Interviewer: The target is the virus protein phiCh1-VP20, possibly just one domain of it: MTDRDITEYEEQEWPIEEGETQSEIEYEFLNGGSMKYLVQDPETETIMSFIAPQMGEEEKTQSERQFELNRDSIVAPELTMERWRDLRTADQIGLTNEVSEAIGLDRVLGNAVDSRDHLPDELLPE

The starting nanobody, numbered sequentially along its chain, is: QVQLVESGGGLVQAGGSLRLSCTASGRTSSINVNAWFRQAPGKEREFLATVTWNGRITYYMDSVKGRFTISRDKGKNTVYLQMDSLKPEDTAVYYCTALSIKDFFQYYWGQGTQVTVSS

Every structure and verdict here comes from prediction, with designs scored on their modelled interfaces and nothing measured.

How does the nanobody fare with S29F, V33A and I57L?

Designer: This mutant is superior by the score, and all three edits stay. In CDR2, L57 reaches target T44 as well as M48. In CDR1, A33 only grazes target I51, and F29 gives up serine's backbone hydrogen bonds to target A112 and V113. Binder N32 gains a hydrogen bond to target D106. No single edit can take the credit.

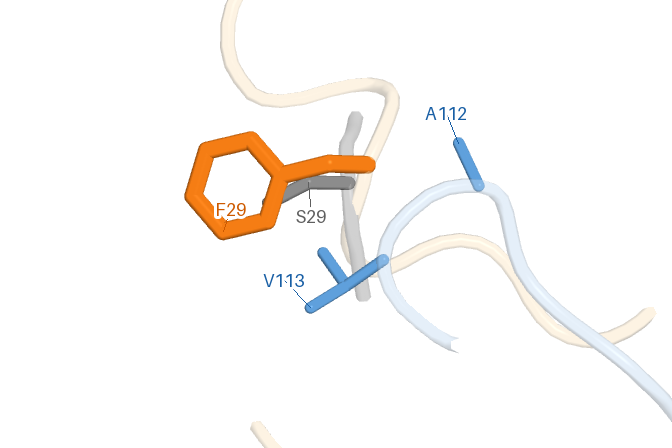
S29F beside target A112 and V113, with the old side chain gray, the new one orange and target residues blue. Throughout, dashed lines are the polar contacts of just the one model drawn; a bond that most other predictions lack is treated as absent in the text.

Interviewer: What about T50I and N54Y in CDR2?

Designer: They are inferior to the best design so far. N54 hydrogen-bonds to the target backbone at V108 and L109, whereas tyrosine lies against target G110, S115 and L124 without those bonds. I50 moves its contact from target M48 to I51. The lost hydrogen bonding may outweigh the new packing.

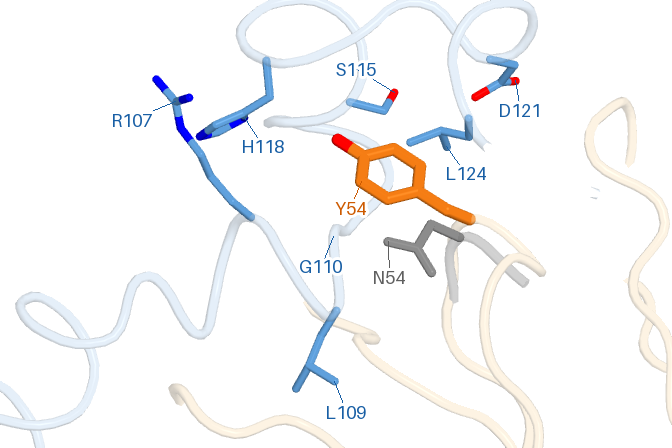
N54Y near target L109, G110, S115 and L124.

Interviewer: And N32S with T52G?

Designer: That mutant is far inferior by the score. N32 loses its hydrogen bonds to target D106 and G110, both smaller residues merely brush target L109, and the binder shifts. Together, the edits probably leave that leucine poorly supported.

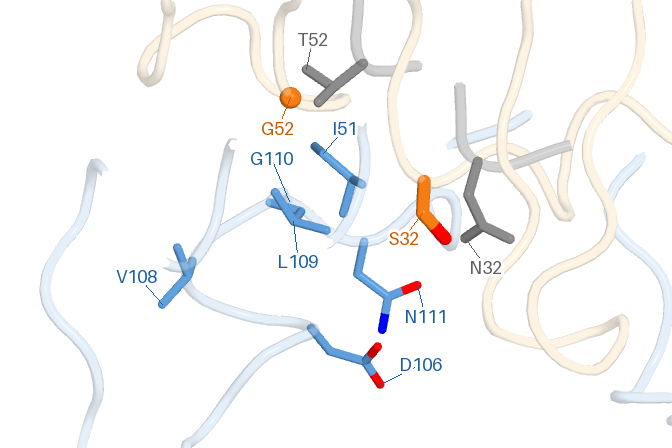
N32S and T52G around target D106, L109 and G110.

Interviewer: What happens with N32R, L99R and Y107V?

Designer: The result is far inferior, with no reliable placement of the binder. The edits replace N32, with its hydrogen bonds, and two CDR3 residues: L99, which rests on target I51, and Y107, which contacts target I51, P53 and R65. Arginine may be awkward beside hydrophobic I51, but the cause is not isolated.

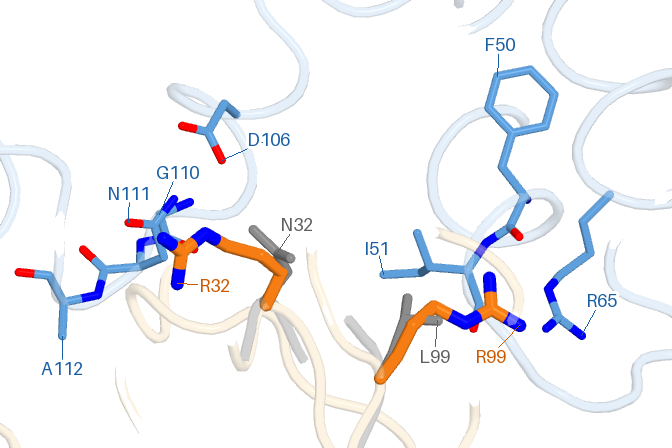
N32R and L99R overlaid on the earlier pose, near target I51, R65 and D106.

Interviewer: How do A35E, N54H and Y107N compare?

Designer: They are about level by the score, so they are not kept. H54 preserves the bond to target V108's backbone and the packing against L109. N107 trades tyrosine's contacts for a hydrogen bond to target R65, while E35 only skims target I51 and P53. Tyrosine at binder position 107 appears replaceable.

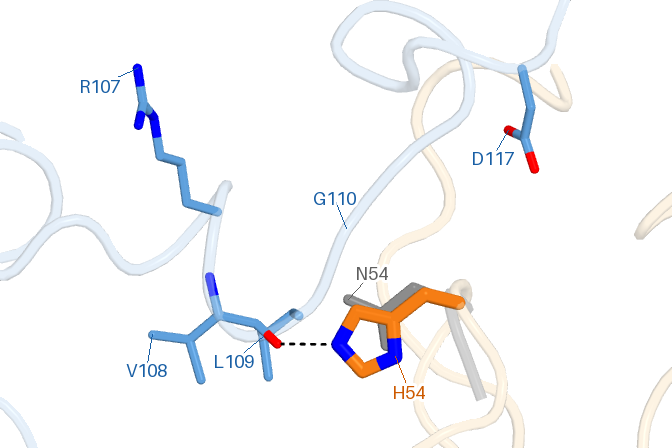
N54H beside target V108 and L109.

Interviewer: And F29I with A35V?

Designer: By the score, this pair is inferior. I29 retains just a faint touch on target V113. V35 meets target I51 and A52 where alanine met P53, and binder F47 also loses P53. The larger valine may disturb the fit around that proline.

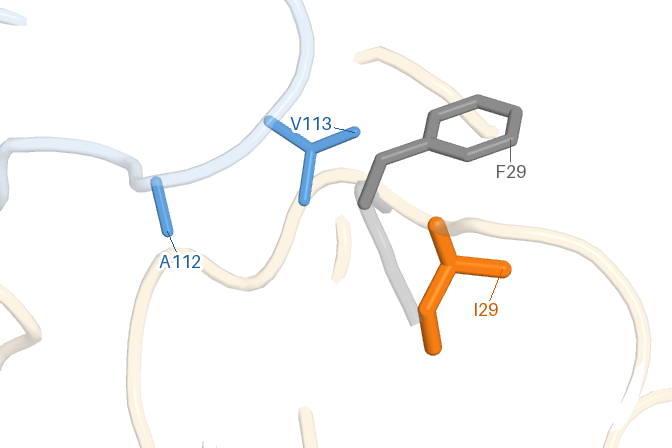
F29I beside target A112 and V113.

Interviewer: What do T52L, L99R and I101R do?

Designer: They give a far inferior mutant whose pose is uncertain. The original residues lie against target I51, L105 and L109, all hydrophobic. Putting charges against that surface is plausibly costly, though L52 could contribute too.

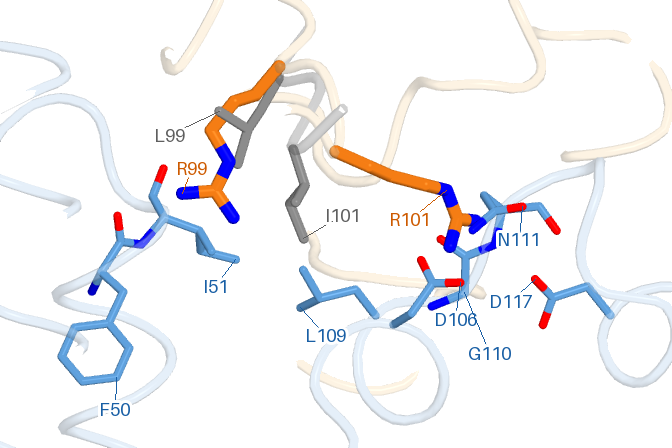
I101R and L99R overlaid on the earlier pose, near target I51, D106 and L109.

Interviewer: What about F29L, Y59H and L99D?

Designer: Far inferior by the score, and no dependable complex emerges. The edits replace F29, lightly touching the target, Y59, lying on target M48 and M55, and L99, on target I51. Either charge at binder position 99 accompanies a large drop, suggesting a need for hydrophobicity, although other edits are always present.

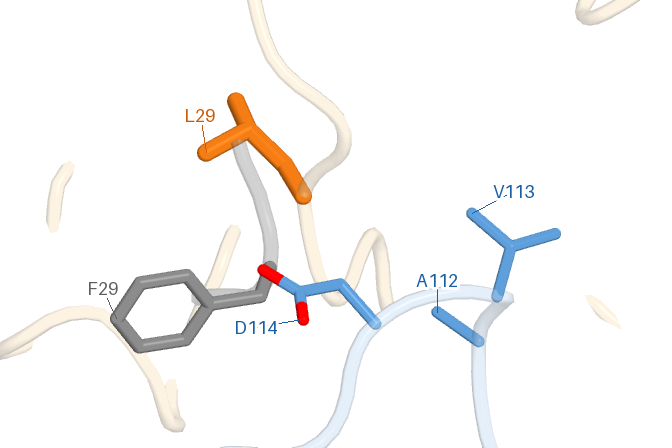
F29L near target A112, V113 and D114.

Interviewer: And F29L with N54S and G55T?

Designer: This mutant is far inferior, and the prediction cannot place it with confidence. Serine may be too short to reproduce N54's side-chain bonding to the target backbone. G55 has no consistent contact, but glycine permits turns that threonine resists, so CDR2's shape might suffer. F29L may also contribute.

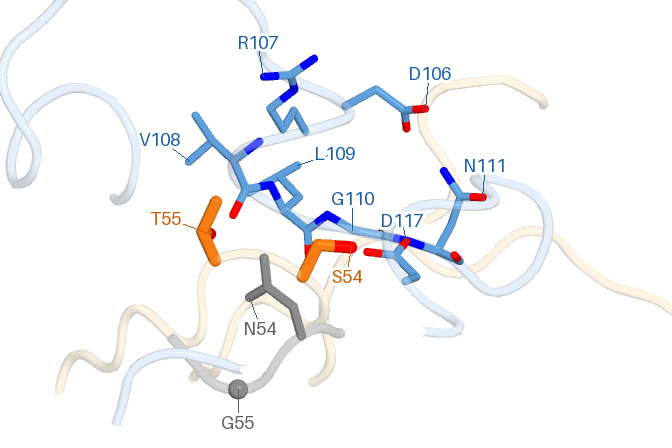
N54S and G55T overlaid on the earlier pose, near target V108, L109 and G110.

Interviewer: How does N32D with L57I come out?

Designer: The score rates it inferior. I57 keeps leucine's partners, target T44 and M48. D32 still touches target L109 but bonds to N111 instead of D106 and G110. Aspartate lacks asparagine's amide donor and would tend to repel target D106, which may explain the decline.

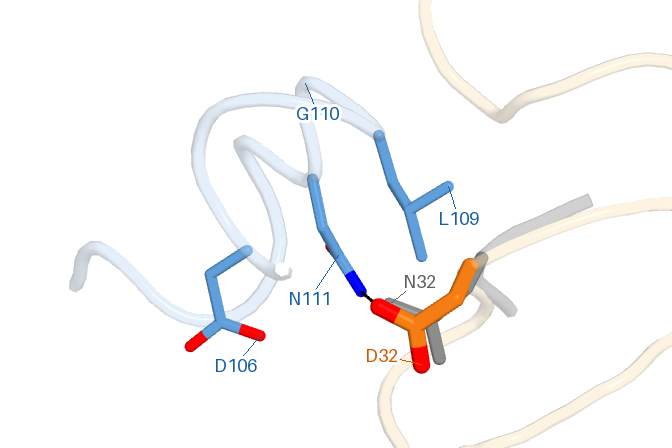
N32D among target D106, L109, G110 and N111.

Interviewer: What about T52S and K102R?

Designer: This mutant is superior and becomes the best design so far. S52 maintains threonine's contact with target L109. In CDR3, K102 has no stable partner by this stage, whereas arginine forms a salt bridge with target D106. That bridge is the likelier benefit, though the edits come together.

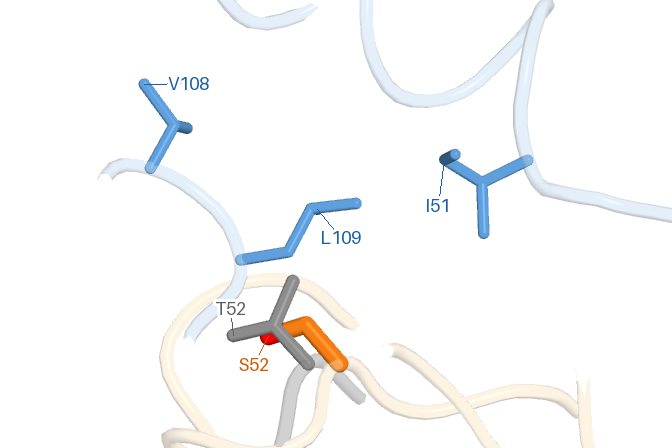
T52S near target I51, V108 and L109.

Interviewer: And A33L, F104Y and Y107F?

Designer: By the score, they are far inferior. Y104 keeps phenylalanine's backbone bonds to target Q62 and Q66 and its packing against I93. F107 loses tyrosine's bond to target I51, and L33 presses against target M48 and I51. The binder moves, and its Y59 leaves target M48 and M55. Extra bulk at binder position 33 may drive that displacement.

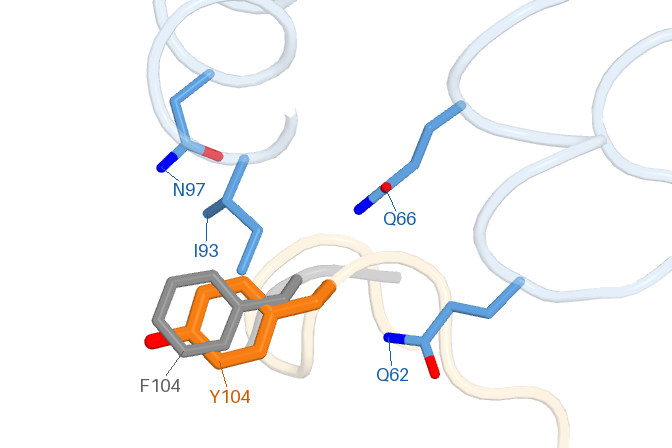
F104Y beside target Q62, Q66 and I93.

Interviewer: What follows from G26A and T50S?

Designer: An inferior mutant. Binder position 26 has no lasting target contact either way. T50 sits against target A52, while serine, a methyl group smaller, only grazes target M48. The pose changes and binder Y59 loses target M55, so threonine may help seat CDR2.

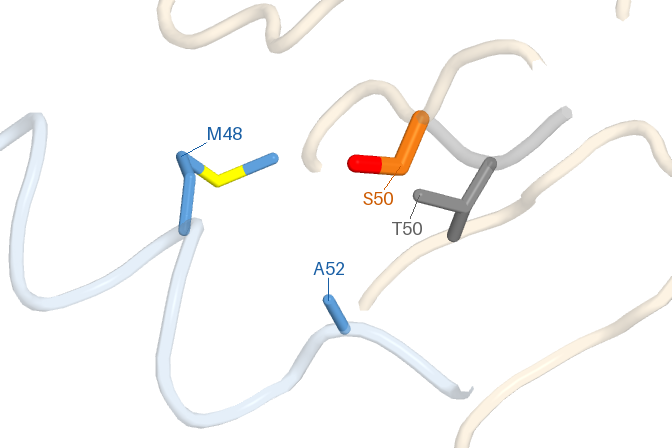
T50S near target M48 and A52.

Interviewer: And F29S, W53R and F104I?

Designer: The combination is inferior by the score. R53 contacts target G110 but lacks tryptophan's backbone pairing with target L109. I104 keeps target Q62 and I93 while losing the bond to Q66, and S29 only brushes target D121. Fewer backbone hydrogen bonds could account for the decline.

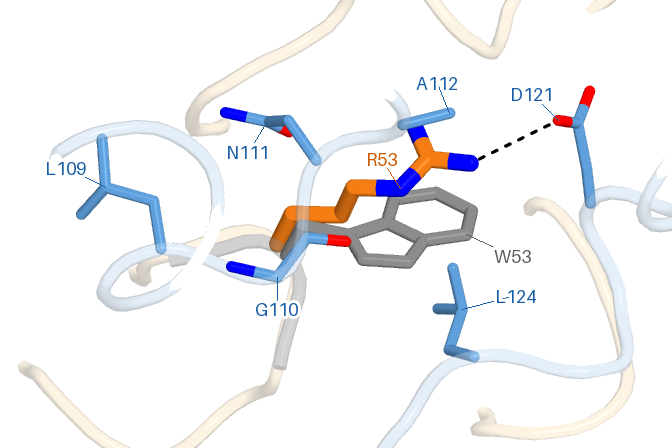
W53R near target L109, G110, N111 and A112.

Interviewer: How about N32T with I101L?

Designer: That is far inferior to the best design so far. L101 still meets target L105, but T32 keeps only the packing against target L109, losing the bonds to D106 and G110. Binder R45 also loses its salt bridge with target E59. Every mutant replacing N32 is inferior, which suggests its amide matters.

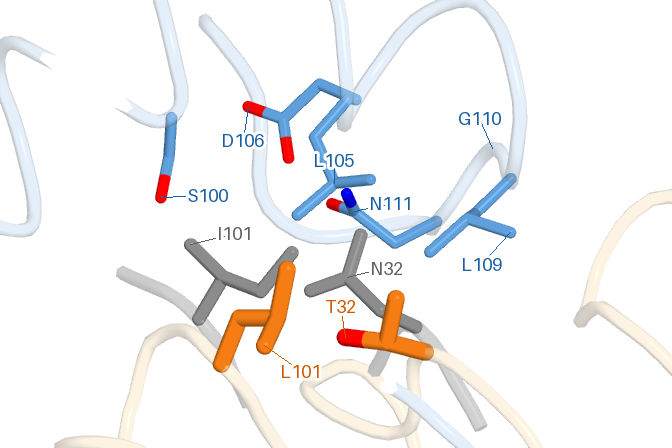
N32T and I101L near target L105, D106, L109 and G110.

Interviewer: And W53A with Y107T?

Designer: The score finds this mutant superior, and both edits are kept. A53 retains the backbone pairing with target L109 and contacts with G110 and N111, so tryptophan's ring seems unnecessary. T107 only skims target R65. The binder repositions, and its T50 now bonds to target I51's backbone, as Y107 did, while A33 packs against I51. Smaller side chains may allow this fit, though neither edit is tested alone.

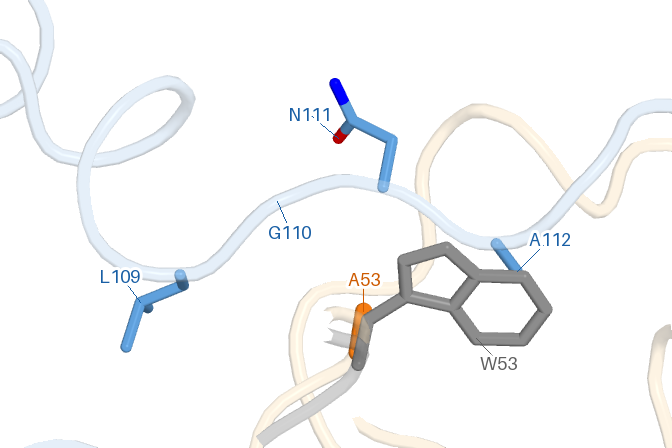
W53A beside target L109, G110, N111 and A112.

Interviewer: Which design is best overall?

Designer: That one, carrying S29F, V33A, T52S, W53A, I57L, K102R and Y107T. It is far superior to the start by the score, and its interface is predicted with confidence: QVQLVESGGGLVQAGGSLRLSCTASGRTFSINANAWFRQAPGKEREFLATVSANGRLTYYMDSVKGRFTISRDKGKNTVYLQMDSLKPEDTAVYYCTALSIRDFFQTYWGQGTQVTVSS

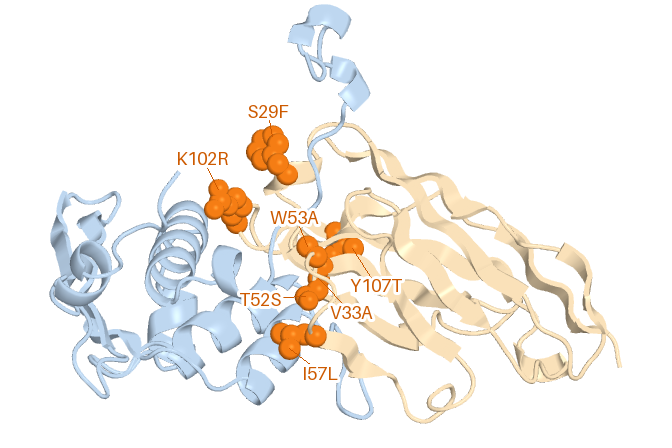
The final complex, with the target pale blue, the binder pale orange and side chains differing from the start as orange spheres.

Interviewer: What does this target want from a binder?

Designer: The predictions favor hydrophobic cover from binder L57 and Y59 on target M48, L99 on I51, and I101 on L105. Binder aromatics F37 and F47 cover target P53, while F104 and F105 meet target I93 and L69, respectively.

They also favor specific polar partners: binder N32 and R102 for target D106, binder R45 for target E59, and hydrogen bonds from binder positions 53 and 54 to the target backbone around L109. Small side chains suit binder positions 33, 52 and 53, with threonine at 50.

The things to avoid appear to be charge at binder position 99, bulk at 33, replacing N32, and losing CDR2's backbone bonds. Each is an inference from combined edits, and real binding remains unknown.